# Reshaping a minibinder's interface with ribonuclease VapC

The target is ribonuclease VapC from Cyanophyceae: MTYLLDSNVCIRLINNSSRAVTTRLAAQQPEDIYVSTITQLELYYGAYRSAQHSRNLEILQRFFSQFTIISLEPETARVAGRIRAELAAIGKPIGPNDLQIAAIAVANNLILVTHNVREFNRVNGLLLEDWDQEEA

The starting minibinder has 65 residues: QEEEEEKREEEFEFLREIFLELLEKALKNDSEKSWSRFRLFFLLLEVNGFGEEFEEVFEEVIKER

This is the structural model for those sequences.
């Protein structure tokens, strides 16, 4: 199965702050793991805000090098527009970065790995796993 | 601090179990997929700050073979 990691899952891997997440990642093939450029944006922002820019940038570059990087393509933008409209119609909009991550997962048939299941459960056609739980 | 050192030792032991399992599978199967999985985890250990420790573990396992 192929997975898209959200930003918080990536942070937990980098910091070794969740044994469940680390164990699940260790069971996967590298080519089955995707990270979006939206996640890169969020984590690079955190690195540039830190006192240790150079060290944290190096850590991120090494971390990202082992995964397939995916971005929001023109075809995926159509999916993002649909999701945004659907959520607006029910009065439960999603943040713009989360919207793009969800659209990438839906358009590319990736399972989104996130602990923020409450927010993402609203998205039709999105497959989710929460690796911080023994049973997801 | 003593508490911080104990926590790091616990992290090392947790990661070591996974590392040895993946390494043993890679050595037994000797396939591109098993080595790719091992290397992914090894790079994660470097990101976690355990690179030197696990290079030593790797060398010890290889010496015993």
């Amino acid at each position: 199965m192929t997975y898209l990691l959200d930003s918080n899952v990536c942070i937990r891997l980098i910091n070794n702050s969740s044994r469940a997440v680390t164990t699940r990642l260790a069971a996967q093939q590298p080519e089955d793991i995707y990270v979006s450029t939206i996640t890169q944006l969020e984590l690079y922002y955190g690195a540039y805000r830190s006192a240790q820019h150079s060290r944290n940038l190096e850590i991120l570059q090494r971390f990202f090098s082992q995964f397939t990087i995916i971005s929001l393509e023109p075809e995926t933008a159509r999916v993002a527009g649909r999701i945004r409209a659907e959520l607006a119609a029910i009065g439960k909009p999603i943040g713009p970065n989360d919207l793009q991550i969800a659209a990438i997962a839906v358009a590319n048939n990736l399972i989104l790995v996130t602990h923020n299941v409450r927010e993402f459960n609203r998205v039709n056609g999105l497959l989710l796993e929460d690796w911080d739980q023994e049973e997801a | 601090q003593e508490e911080e050192e104990e926590k790091r030792e616990e992290e090392f032991e947790f990661l070591r179990e996974i590392f040895l399992e993946l390494l043993e599978k890679a050595l037994k199967n000797d396939s591109e997929k098993s080595w790719s999985r091992f290397r992914l985890f090894f790079l994660l250990l470097e990101v976690n700050g355990f690179g030197e420790e696990f290079e030593e573990v790797f060398e010890e396992v290889i010496k015993e073979r």

The site is mostly helical. Target residues L13, I14, L25, P30, F63 and F67 offer a hydrophobic surface, with N16, R19, T22, R62 and Q66 adding polar groups. The binder's second helix lays L40, L43, L44 and V47 along this surface, while F14 on its first helix rests against target R19 and T22.

All structures and outcomes here are computed, and none has been checked by experiment. Each step modifies the best design so far, called the reference.

## Step 1: E11→D and N48→Q

Against the target, E11→D with N48→Q makes for a better predicted binder. E11 only grazes target N16, whereas the shorter D11 forms a salt bridge with target R19. Q48 keeps asparagine's hydrogen bond to the backbone of target L13, gives up the one to I14 and packs against N16. Either change could be responsible, and both enter the reference.

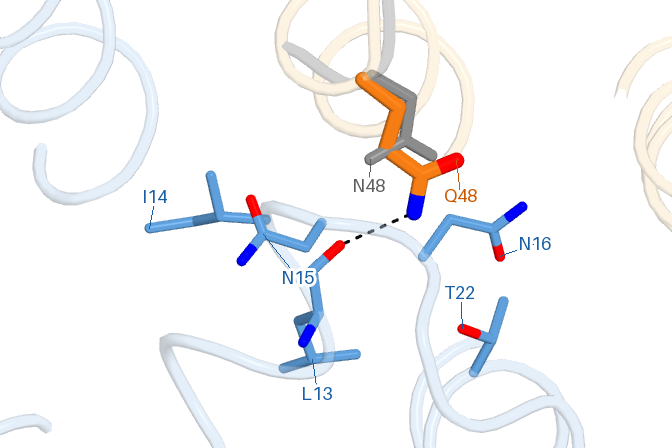
N48→Q near target L13, I14 and N16, with the old side chain gray, the new one orange and target residues blue. These views use one predicted model apiece and draw its polar contacts as dashes; the discussion ignores those that don't recur across predictions.

## Step 2: L22→Y and L43→Y

The interface with L22→Y and L43→Y is likely about as good as the reference's. Y22 reaches target A26 and A27, where leucine made little contact, and Y43 meets target Q66 as before. Binder R37 loses target A26, perhaps offsetting any gain. Neither tyrosine is kept.

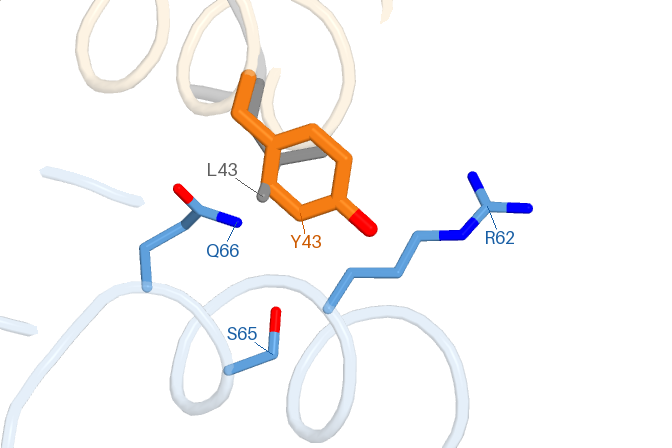
L43→Y beside target R62, S65 and Q66.

## Step 3: L15→A and K33→R

The variant with L15→A and K33→R is modelled as a worse binder than the reference. R33 adds a salt bridge to target E31, but A15 loses leucine's light contact with target N16 and T22, and binder F14 also leaves T22. L15 may help seat its aromatic neighbour. The reference stands.

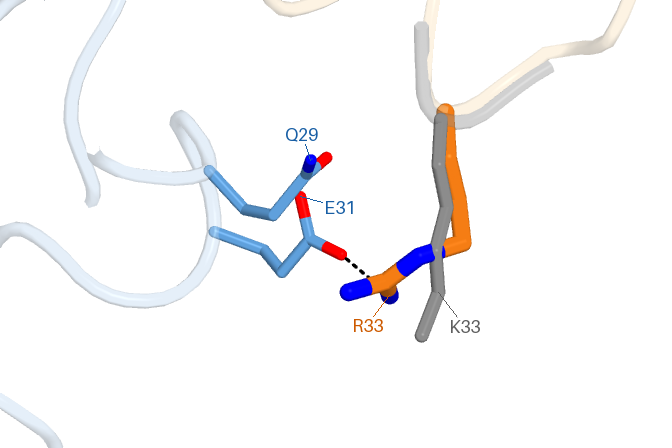
K33→R beside target Q29 and E31.

## Step 4: L15→F, I18→M and L40→N

Together, L15→F, I18→M and L40→N are a predicted regression. F15 and M18 add packing around target R19, T22 and T23, but N40 loses leucine's contact with target F67. A polar amide on this hydrophobic patch may cost more than the extra packing returns.

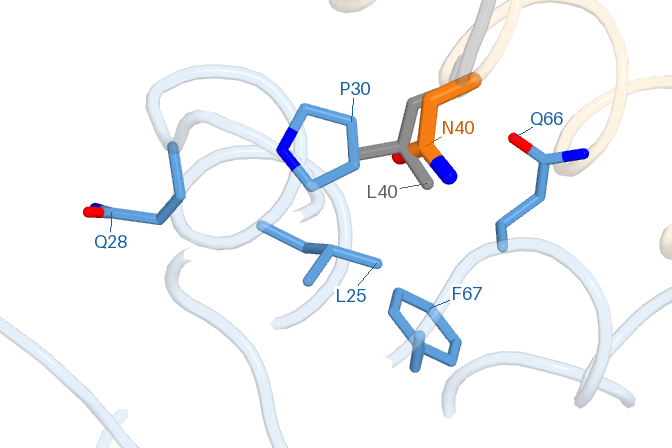
L40→N among target P30, Q66 and F67.

## Step 5: E10→R and Q48→L

The E10→R, Q48→L mutant is expected to bind far less avidly than the reference. R10 brings a positive charge near target R19 and loses E10's backbone hydrogen bond with it. L48 lies against target I14, N15 and N16, but its side chain cannot bond to the backbone of target L13. Either loss could matter.

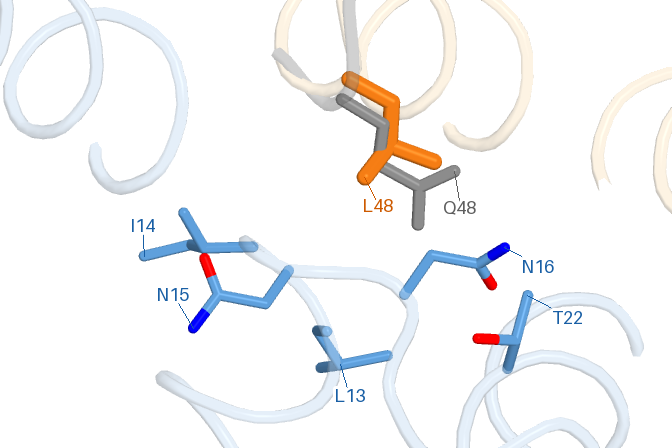
Q48→L near target L13, I14, N15 and N16.

## Step 6: F14→D and Q48→L

The variant with F14→D and Q48→L is one to drop, with far worse predicted binding. It removes both the ring lying on target R19 and T22 and the amide bonding to target L13. The binder cannot be placed reliably, so its new contacts are unknown.

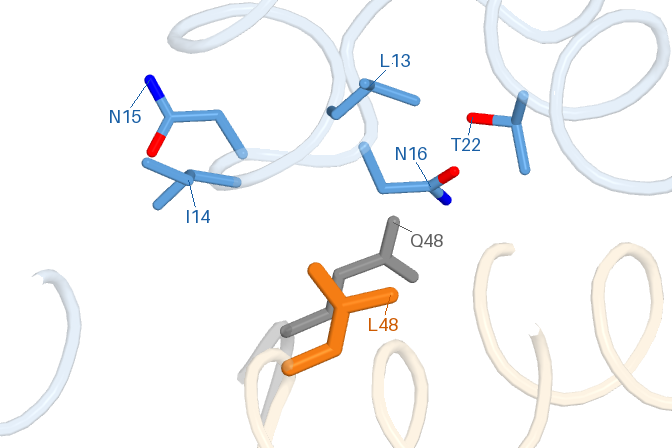
Q48→L shown with target L13, N16 and T22.

## Step 7: K7→S and F14→E

K7→S with F14→E makes for a far worse predicted binder. S7 gives up only a faint contact with target N16. E14 forms a salt bridge with target R19 but leaves T22, and binder E10 loses its bond to R19. Charge pairing appears to be a poor substitute for the ring's packing.

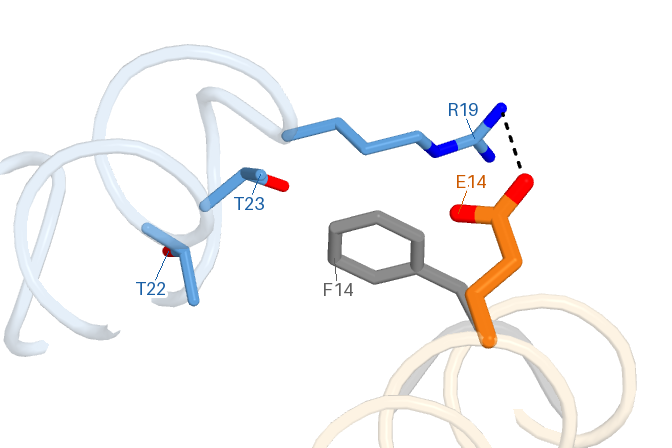
F14→E beside target R19, T22 and T23.

## Step 8: F14→D, L40→Q and F41→S

The interface with F14→D, L40→Q and F41→S is likely far worse than the reference's. The original side chains cover target R19, T22, A26, P30 and F67. With polar groups in their place, no dependable binding arrangement emerges, plausibly because both helices lose hydrophobic support.

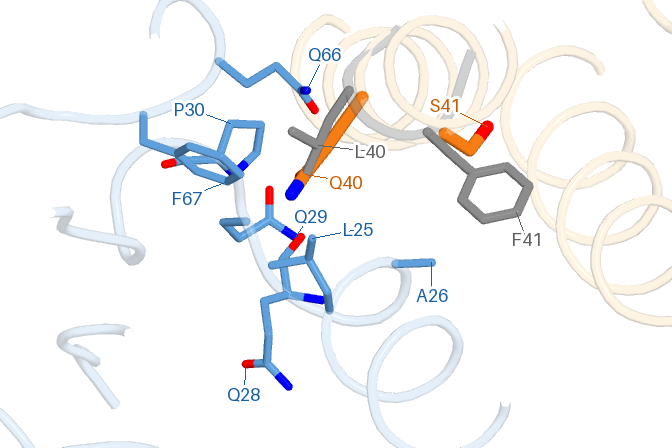
L40→Q and F41→S shown with target A26, P30 and F67.

## Step 9: K7→H, F14→I and L44→I

The variant with K7→H, F14→I and L44→I is computed to be a much worse binder. H7 stays peripheral. Isoleucine at binder position 14 retains target R19 but misses T22, and I44 trades target L13 for L25. Both positions remain hydrophobic, which suggests that shape matters too.

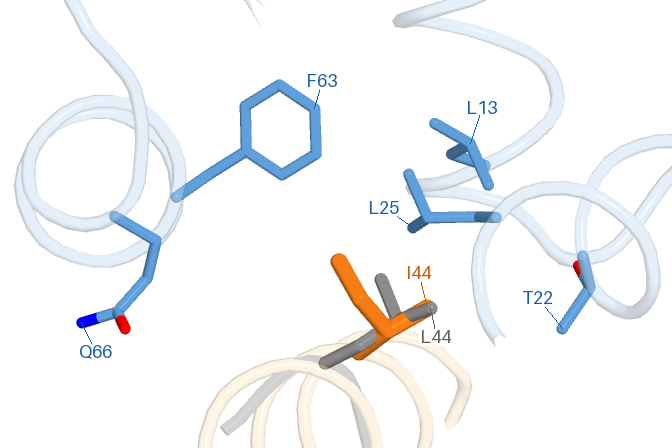
L44→I among target L13, L25 and F63.

## Step 10: F14→K and L40→T

Pairing F14→K with L40→T brings a predicted decline from the reference. T40 preserves leucine's partners, but K14 puts a positive charge beside target R19, and binder D11 loses its salt bridge there. Repulsion is a plausible cause, though the smaller threonine may contribute.

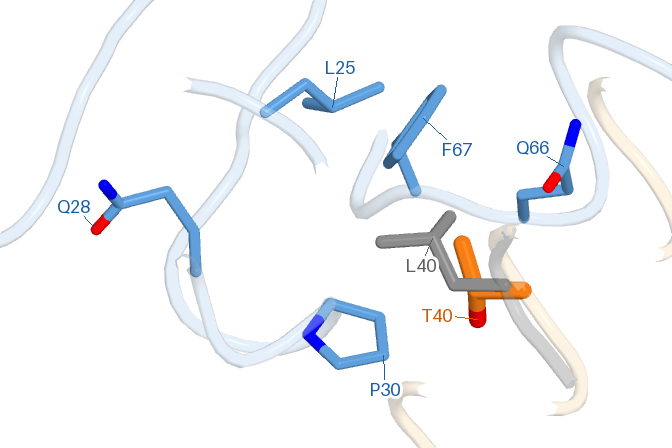
L40→T among target P30, Q66 and F67.

## Step 11: L40→M, L43→T and V47→I

The L40→M, L43→T, V47→I mutant is expected to bind more avidly than the reference. Flexible, nonpolar M40 keeps target P30 and F67 and exchanges Q66 for L25. T43 touches target R62 as well as Q66, and binder E46 gains a salt bridge to R62. I47 retains target I14, R62 and F63, perhaps filling that space more fully. The credit cannot be divided, and all three replacements join the reference.

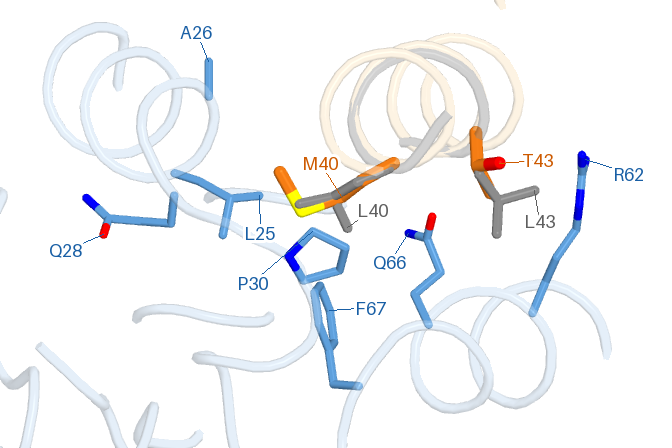
L40→M and L43→T near target L25, P30, R62, Q66 and F67.

## Step 12: F14→Y and L44→F

The variant with F14→Y and L44→F is set aside, as it is predicted to bind worse. Y14 hydrogen-bonds to target N16 but leaves T22. The bulkier F44 keeps target F63 and reaches L25 and F67 at the expense of L13. The new contacts seem not to repay the old ones.

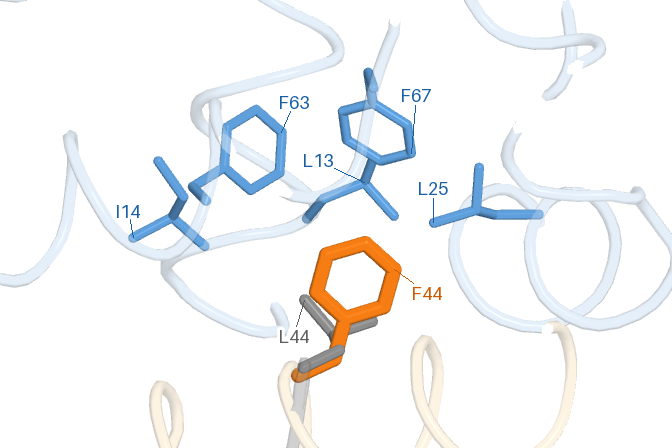
L44→F among target L13, L25, F63 and F67.

## Step 13: E10→D and Q48→Y

E10→D with Q48→Y leaves predicted binding about unchanged. D10 makes a backbone hydrogen bond with target R19, which E10 now only brushes. Y48 preserves the bond to target L13's backbone and adds packing on L13 and I14, while binder L44 and I47 lose those contacts. Position 48 may tolerate bulk if it still donates a hydrogen bond. The reference is retained.

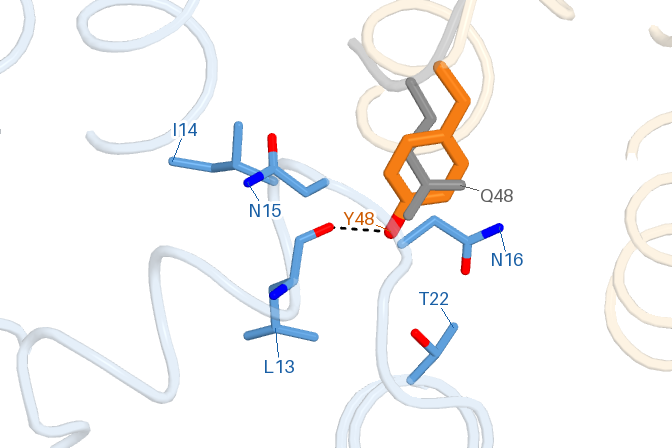
Q48→Y near target L13, I14 and N16.

## Step 14: M40→E and L44→I

With M40→E and L44→I, the interface is likely far poorer than the reference's. E40 loses target F67 and sets a carboxylate against nonpolar L25 and P30, where shedding water is probably costly. I44 again shifts from target L13 to L25.

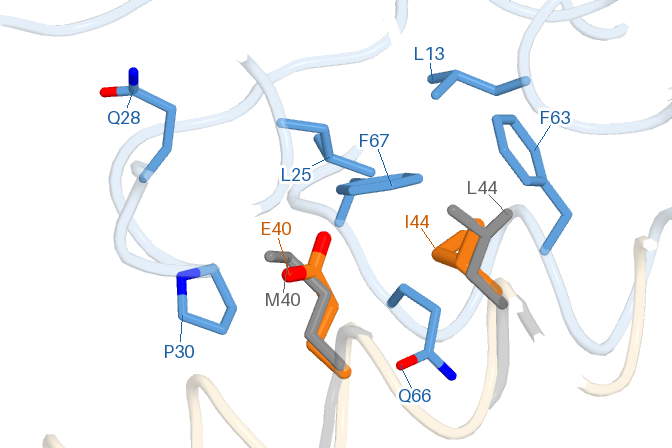
M40→E and L44→I among target L13, L25, P30, F63 and F67.

## Step 15: L22→I and L44→Q

The variant with L22→I and L44→Q is modelled as a weaker binder than the reference. I22 firms up a marginal contact with target A26. Q44 swaps packing on target L13 for hydrogen bonds to its backbone and to target Q66. These may not compensate for burying an amide beside target L25 and F63.

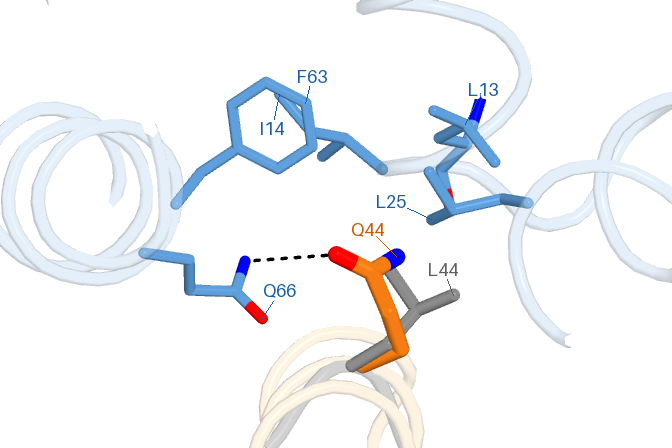
L44→Q among target L13, L25, F63 and Q66.

## Step 16: F14→M, R37→L and M40→R

Combining F14→M, R37→L and M40→R gives a large predicted regression. M14 loses target T22. L37 gives up arginine's packing along target A26 to Q28 and its hydrogen bond to the A27 backbone. R40 bonds to the backbones of target L25 and Q28 but leaves F67, and its charge probably suits this patch poorly.

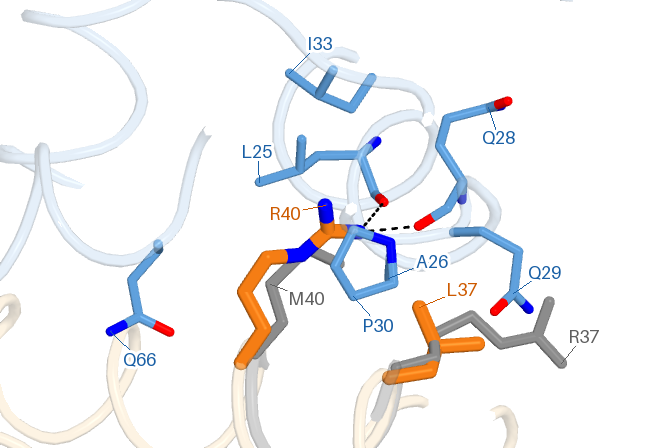
M40→R and R37→L near target L25, A26, Q28 and P30.

## The resulting design

The best design, from step 11, carries E11→D, L40→M, L43→T, V47→I and N48→Q: QEEEEEKREEDFEFLREIFLELLEKALKNDSEKSWSRFRMFFTLLEIQGFGEEFEEVFEEVIKER

It is predicted to bind far better than the starting design, and its interface is modelled with confidence.

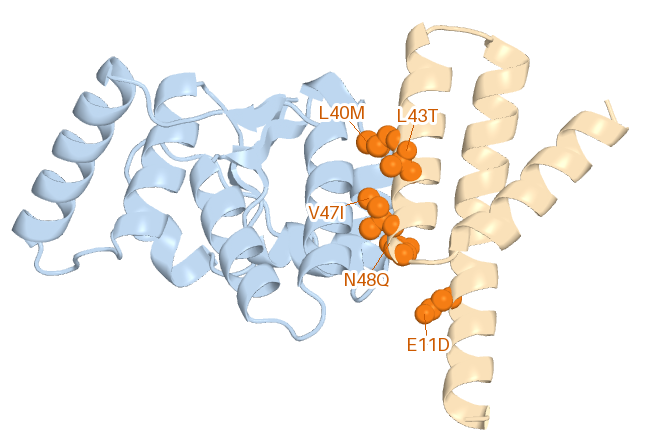
The final complex, with the target pale blue, the binder pale orange and side chains that differ from the start as orange spheres.

## What this target wants

Every step combines replacements, so preferences at single positions are inferred. The predictions favor a hydrophobic core of well-fitted shapes: binder F14 on target R19 and T22, M40 on target L25, P30 and F67, F41 on target T22 and A26, L44 on target L13 and F63, and I47 on target I14 and F63.

Around that core, they favor acidic D11 and E46 facing target R19 and R62, a small T43 beside target R62 and Q66, R37 reaching the backbone of target A27, and a hydrogen-bond donor such as Q48 for the backbone of target L13.

They disfavor polar or charged side chains at binder position 40, departures from F14 or L44, leucine at 48, and positive charge near target R19. A new salt bridge or hydrogen bond is not expected to rescue a design that gives up this core packing.